# Designing a minibinder against a type I restriction subunit R-like protein

The target is the type I restriction and modification enzyme subunit R-like protein from Naumannella halotolerans.

Target sequence: METLTETQIRRRVESAYRLFVIRDRYLLQCDANERSLTHKLAEYLVPQFPHWDVDCEFNRDGKVPKSVPSWRGNISPSDTQAKTVFPDIIVHKRGSDQNLLVIEAKKSSTAATSEDAAKLAAYRSSLAYRFVCLVVFPVGPAGRPRAADDVSFPYRSTLTG

Starting minibinder: SEEAVLILLQFLLLFARRSEDPEEHVRRAEKAARRSGMGGNPEARRIVRSIKAIARRARRRRR

Backbone model:
């Protein structure tokens, strides 16, 4: 398994984010839908994690990726509450328990919720994702995208394993 | 859980950096830390202080 530190993960995510800003700033300026922003960011994440699989909601042909049973028990994917357990982007090795990074992304025009936070905590506790990353895209004509301000890792991501 | 509270606080910090009026984020952050019993947690305190600093800067820009 490739051993990565939080510093290395941050540098790779920030590099992808900077390229996204260079190539697709107009999507931020026109307040494009969150799915489009997330998809483009995931495209730039792929080459940053060459030994891993980068998956997002759009890349799964409408199928729910992994369940997060510890969040709300055995919630059906068709349940309206089930839609809130699906993370925006994951970095993992498909078909294994090697779960490196989960990313939740929001537009600055929306709001943080306790459900968003609980979802990410469940990914760390139940599926043993090693790192959690938060992205808040600065949308609108006055937005000033900066990787250091827009991309964040919570204070602790260590899992004993 | 403690992790969920810290993640929520970190989200509130990121949103406060982009908000025209971050006082709501200060209120939510203080409430979340208190209701979870994390008012004494050093990292929670650090994040809440950062959100408050953003709110102070925003008040000055409005003047």
């Amino acid at each position: 398994m490739e051993t990565l530190t939080e510093t290395q993960i941050r540098r790779r995510v920030e590099s992808a984010y900077r390229l996204f800003v260079i190539r697709d700033r107009y999507l931020l300026q026109c307040d494009a839908n969150e799915r489009s922003l997330t998809h483009k960011l995931a495209e730039y994440l792929v080459p940053q994690f060459p030994h891993w699989d980068v998956d997002c909601e759009f890349n799964r042909d409408g199928k729910v990726p992994k369940s997060v049973p510890s969040w709300r028990g055995n919630i059906s994917p068709s349940d309206t509450q089930a839609k809130t357990v699906f993370p925006d982007i994951i970095v993992h090795k498909r078909g294994s328990d090697q779960n490196l990074l989960v990313i939740e992304a929001k537009k600055s025009s929306t709001a943080a919720t306790s459900e968003d936070a609980a979802k990410l905590a469940a990914y760390r506790s139940s599926l043993a994702y090693r790192f959690v990353c938060l992205v808040v895209f600065p949308v609108g004509p006055a937005g000033r995208p900066r990787a250091a301000d827009d991309v964040s890792f919570p204070y602790r991501s260590t899992l004993t394993g | 859980s403690e992790e969920a509270v810290l993640i929520l606080l970190q989200f509130l910090l990121l949103f406060a950096r982009r908000s025209e009026d971050p006082e709501e984020h200060v209120r939510r952050a203080e409430k979340a830390a208190r209701r979870s019993g994390m008012g004494g947690n050093p990292e929670a305190r650090r994040i809440v202080r950062s959100i408050k600093a953003i709110a102070r800067r925003a008040r000055r820009r409005r003047r």

All structures and binding effects described here are computer predictions rather than measurements.

## Around target Pro154 and Tyr155

Step 1 introduces I7F/E43D, and predicted affinity is about unchanged. Binder Ile7, in helix 1, lies against target Ala117, Leu120, Ala121, Leu134 and Pro154. Phenylalanine keeps most of this hydrophobic patch, giving up Leu134 but reaching Arg124 and Val132. In helix 3, binder Glu43 only grazes target Tyr155, and the shorter aspartate makes no lasting contact. Gains and losses may cancel, and the starting sequence remains the working design.

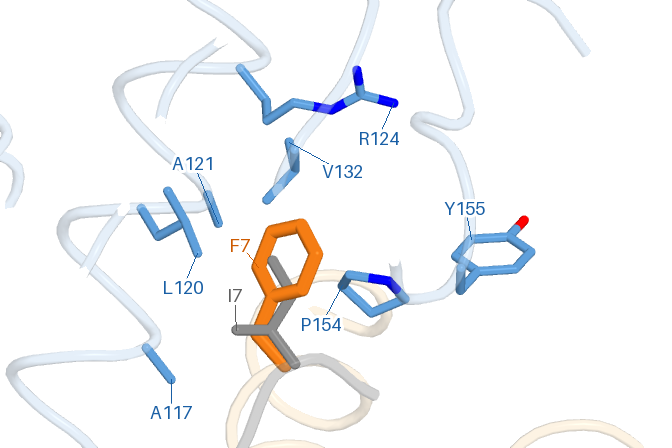
I7F among target Ala117, Leu120, Ala121, Arg124, Val132 and Pro154, with the old side chain gray, the new one orange and target residues blue. Here and below, any dashes link polar atoms that lie close in one sampled model; the description keeps to bonds found in a majority of the models.

Step 2 tries E43V, which ranks about level with the working design. Valine offers a nonpolar surface to the ring of target Tyr155, and binder Glu2 and Leu6 come to rest against target Ser157. These peripheral contacts apparently add little, and the mutation is not kept.

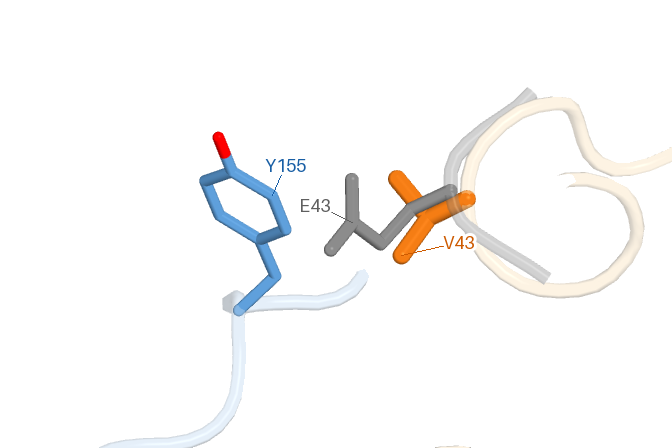
E43V beside target Tyr155.

## The middle of helix 1

In step 3, F11V is predicted to bind much more weakly. Binder Phe11 sits between target Ala112 in a loop and Glu104, Lys106, Leu134 and Val136 on the strands. With valine, no reliable binding mode emerges. So small a side chain probably cannot span this space, and Phe11 stays.

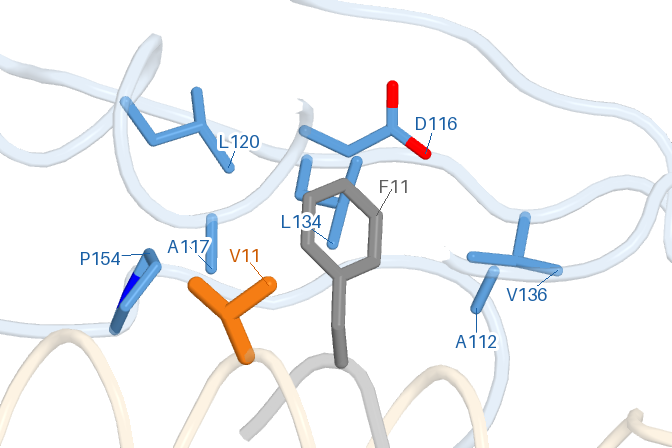
F11V near target Ala112, Leu120, Leu134 and Val136.

Step 4 tests F11Y, and predicted affinity decreases. Tyrosine retains target Lys106, Ala112 and Leu134 but exchanges Glu104 and Val136 for Asp116 and Leu120. The added hydroxyl may fit poorly where the phenylalanine ring sat, turning the side chain toward the target helix. The working design is unchanged.

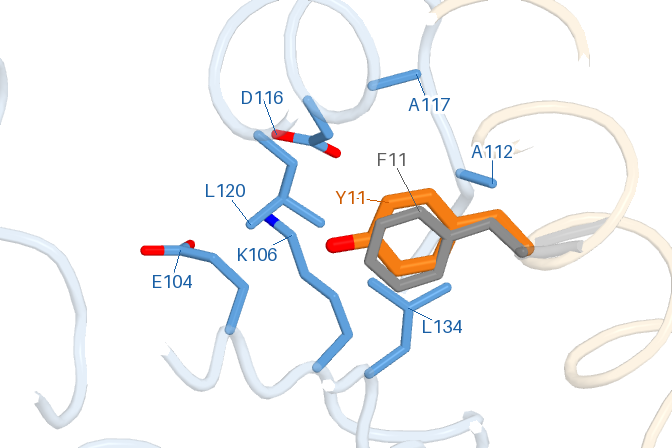
F11Y with target Glu104, Lys106, Ala112, Asp116, Leu120 and Leu134.

With L8I/R17N in step 5, the design ranks far lower. Binder Leu8 normally rests on target Ala112 and Ser114, while binder Arg17 brushes Ala148 and Asp149. The variant cannot be placed on the target with confidence. Isoleucine branches close to the backbone, and asparagine is short, uncharged and less favorable in a helix, so either could be responsible. Both are dropped.

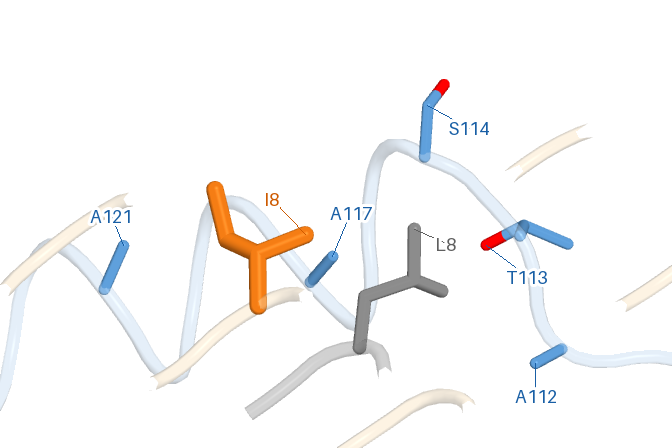
L8I next to target Ala112, Thr113 and Ser114.

## Along and beside helix 1

Step 6 makes L6M, which is predicted to bind more tightly. Binder Leu6 has no persistent contact with the target, whereas the longer, flexible methionine just reaches target Tyr155. Binder Leu14 also picks up target Asp150. Methionine pairs well with aromatic rings, although such light contacts only partly explain the gain. Met6 enters the working design.

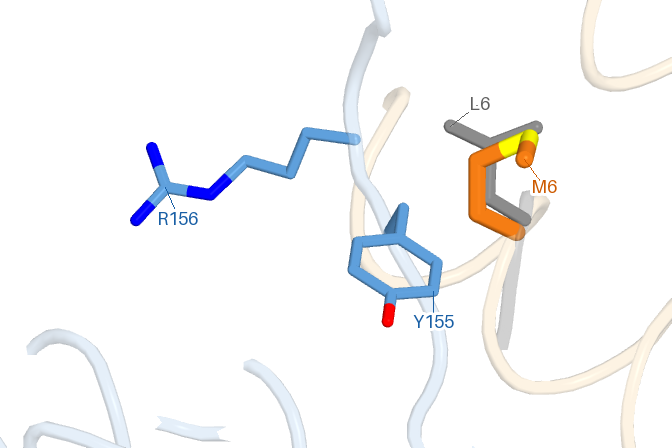
L6M near target Tyr155 and Arg156.

Predicted affinity falls steeply in step 7, with E3Q/F15W. Binder Glu3 lies against target Ala121 and forms a salt bridge with Arg124, which neutral glutamine cannot reproduce. Binder Phe15 fits among target Lys106, Ser108, Thr110, Ala111, Ala112 and Val136, where tryptophan may be too bulky. The pair yields no dependable complex, leaving their separate effects unknown, and neither is kept.

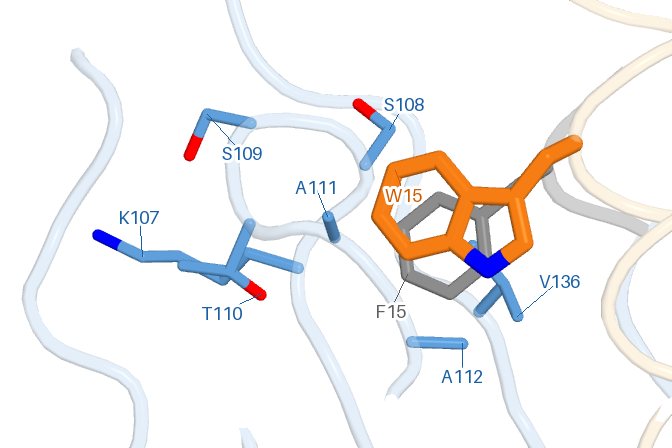
F15W beside target Ser108, Thr110, Ala111, Ala112 and Val136.

Step 8 tries R28L, and the design ranks lower. From helix 2, binder Arg28 donates a hydrogen bond to the backbone of target Ala112. Leucine has no side-chain donor and makes no lasting contact. The lost bond may contribute, as may placing a hydrophobic group where a charged one stood. Arg28 is retained.

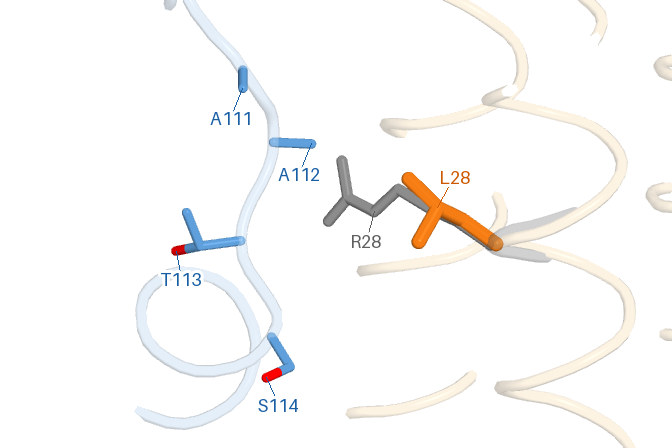
R28L near the target stretch from Ala111 to Ser114.

Step 9 combines L14Y/R18Y and is predicted to bind far more weakly. Binder Leu14 covers target Leu134, Val136, Asp150 and Ser152. One turn along, binder Arg18 touches target Ser108 and Pro138, hydrogen-bonds to the backbone of Arg144 and forms a salt bridge with Asp150. With both tyrosines, the model finds no convincing arrangement. Crowding or the lost charge could explain this, but the step cannot separate them, and the pair is discarded.

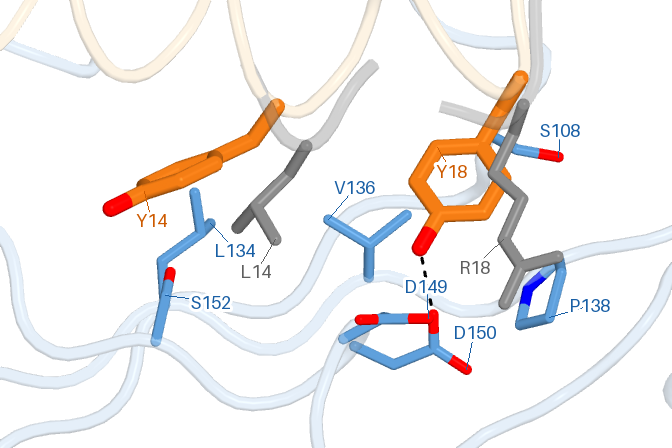
L14Y/R18Y with target Ser108, Leu134, Val136, Pro138, Asp150 and Ser152.

For I7L in step 10, predicted affinity decreases. Leucine still meets target Ala117, Leu120, Ala121 and Pro154 but loses Leu134. Farther along, binder Arg18 gains a salt bridge with target Asp149, while binder Arg17 loses a hydrogen bond to that residue's backbone. Phenylalanine in step 1 also lost Leu134 but found other partners, so the likely problem here is a loss of packing with no local replacement. Ile7 stays.

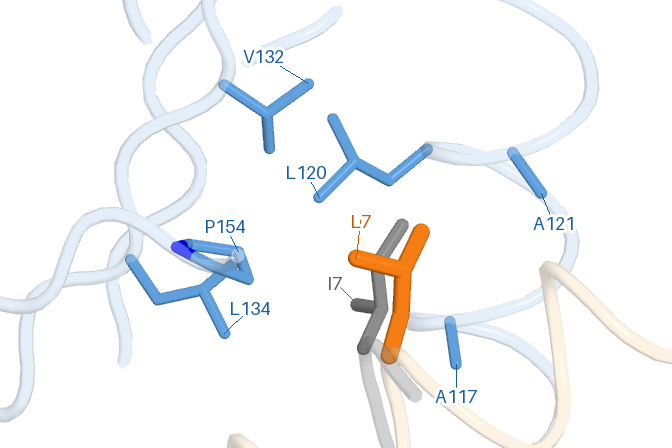
I7L against target Ala117, Leu120, Ala121, Leu134 and Pro154.

Step 11 introduces L14F, which ranks much lower. Replacing the leucine that covers target Leu134 and Val136 leaves no trustworthy binding mode. Phenylalanine is also hydrophobic, so shape is the likelier cause: a rigid ring may hold helix 1 away from the strand. The same crowding could account for step 9. The working design keeps Leu14.

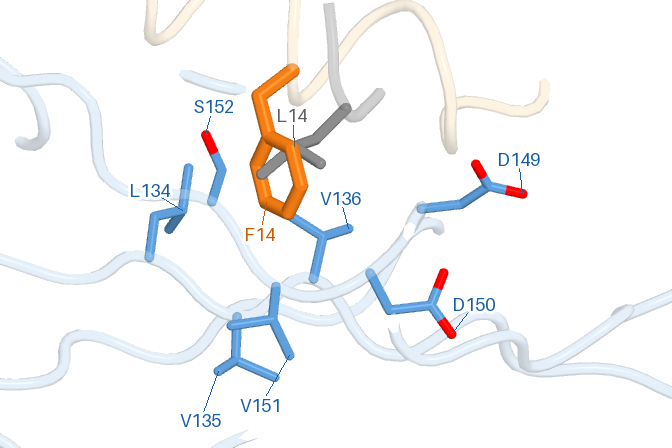
L14F over target Leu134, Val136, Asp150 and Ser152.

## The target strands and neighboring loops

In step 12, F11W/R28K is predicted to bind more tightly. Binder Trp11 preserves the contacts of phenylalanine and adds target Ala105 and Val135, spreading its larger ring across both strands. Binder Lys28 keeps a positive charge but loses the hydrogen bond to target Ala112, so that bond is dispensable in this setting. The broader packing is a plausible source of the gain, although neither mutation is tested alone. Both join the working design.

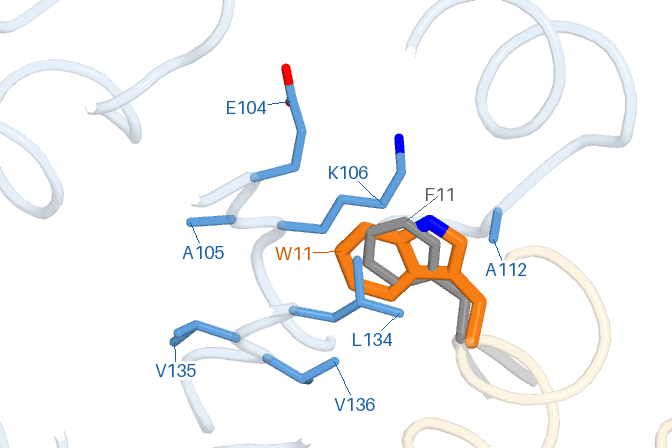
F11W against target Glu104, Ala105, Lys106, Ala112, Leu134, Val135 and Val136.

Step 13 makes W11M/K52Q, and predicted affinity drops sharply. Methionine keeps target Ala112 and Leu134 but abandons the other strand contacts for Asp116 and Ala117. Binder Ile7 and Gln10 both lose target Leu134, and Gln10 also stops packing against Ser152. Binder position 52, in helix 3, makes no sustained contact as lysine or glutamine. This points toward the loss of the broad ring, though an indirect effect of K52Q cannot be excluded. Neither is adopted.

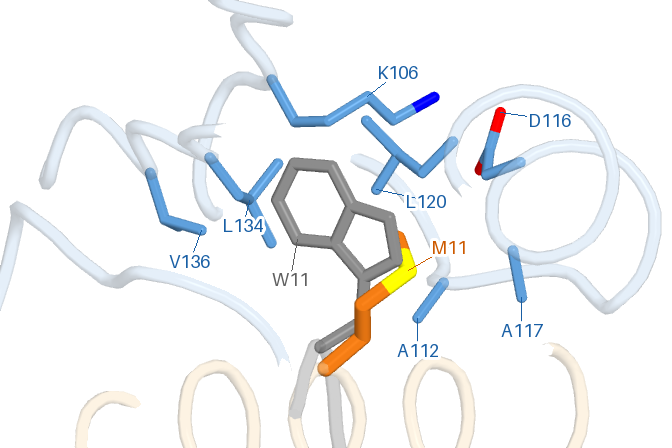
W11M among target Lys106, Ala112, Asp116, Ala117 and Leu134.

Step 14 tests R18Y alone, and the design ranks higher. Tyrosine retains target Pro138 and the hydrogen bond to the Arg144 backbone, replaces the Asp150 salt bridge with a hydrogen bond, and adds packing against Ser108, Val136 and Asp150. Elsewhere, binder Glu3 gains a salt bridge with target Arg156, and binder Leu8 contacts target Ala112. A ring with a polar tip seems well suited to this mixed surface, and Tyr18 is carried forward. The result also implicates L14Y in step 9, although the surrounding sequence has since changed.

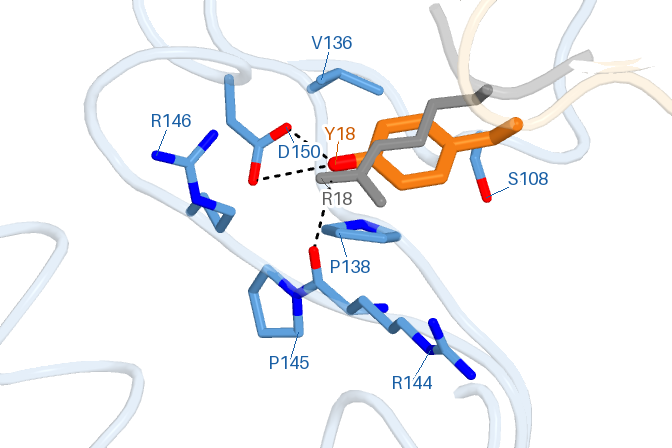
R18Y with target Ser108, Val136, Pro138, Arg144 and Asp150.

With E3R/W11F in step 15, the binder is predicted to bind much more weakly. Binder Arg3 loses target Ala121 and the salt bridges with Arg124 and Arg156, touching Tyr155 instead, as might be expected when like charges repel. Binder Phe11 gives up target Ala105, Lys106 and Val135 for Asp116 and Leu120. Binder Ile7 gains target Tyr155, but Ile7 and Gln10 lose Leu134, and Leu8 loses Ala112. Since phenylalanine served at position 11 earlier, the charge reversal is a strong suspect, but both mutations may contribute. Both are set aside.

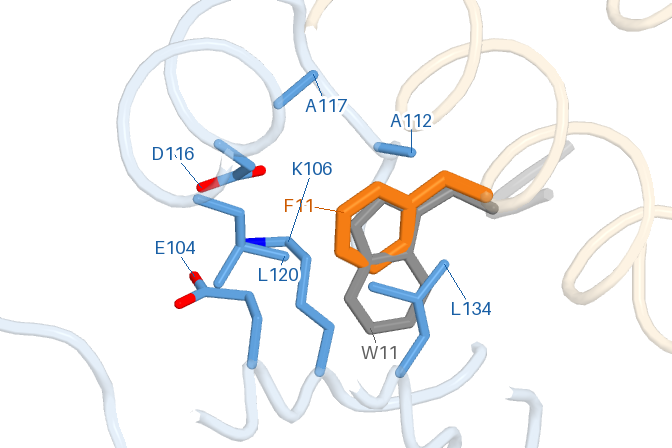
W11F near target Glu104, Lys106, Ala112, Asp116, Leu120 and Leu134.

Step 16 tries L8Y, and predicted affinity is essentially the same. Tyrosine keeps target Thr113 and Ser114 but loses Ala112. Binder Phe15 also loses target Val136, and binder Tyr18 loses its hydrogen bond to the Arg144 backbone. The contacts do not explain why these losses cost so little. The working design keeps Leu8.

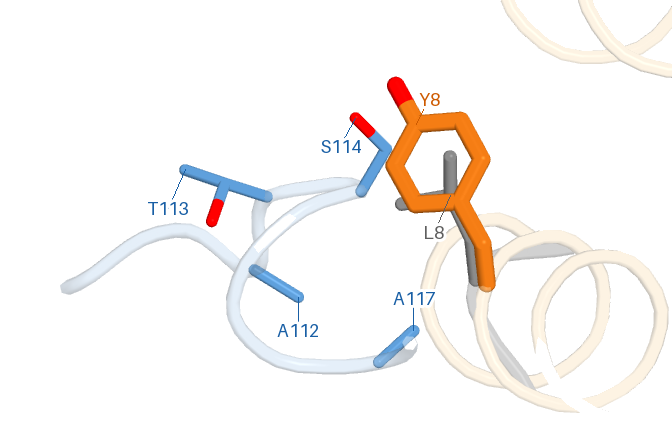
L8Y beside target Ala112, Thr113, Ser114 and Ala117.

## The whole interface

The best design is the one from step 14, carrying L6M/F11W/R18Y/R28K. It ranks far higher than the starting sequence, and its interface is predicted with confidence.

Final sequence: SEEAVMILLQWLLLFARYSEDPEEHVRKAEKAARRSGMGGNPEARRIVRSIKAIARRARRRRR

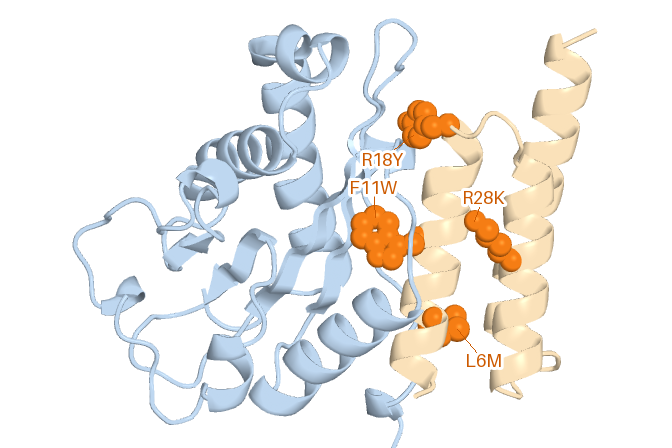
The final complex, with the target pale blue, the binder pale orange and side chains that differ from the start as orange spheres.

The predictions favor a binder that lays one helix across target Leu134 and Val136, with positions 7, 11, 14 and 15 forming its hydrophobic core. Position 11 does best with a broad aromatic side chain that reaches both strands, and the top designs have tryptophan. Position 14 favors leucine. Position 7 suits isoleucine and appears to tolerate phenylalanine, while position 15 keeps phenylalanine against the target loop around Ala112.

Polar groups secure the ends of this helix. The modelled interface pairs binder Glu3 with target Arg124 and Arg156, and favors tyrosine at binder position 18, where it can both pack and hydrogen-bond. Binder Gln10 and Arg17 support these through target Ser152 and Asp149. At the margin, methionine is preferred at position 6, position 8 accepts leucine or tyrosine, and position 43 matters little.

The predictions argue against valine or tyrosine at position 11, an aromatic ring at 14, and leucine at 7 or 28. Removing the negative charge at position 3, methionine at 11, tryptophan at 15, isoleucine at 8 and asparagine at 17 also call for caution, although each appears only alongside another mutation.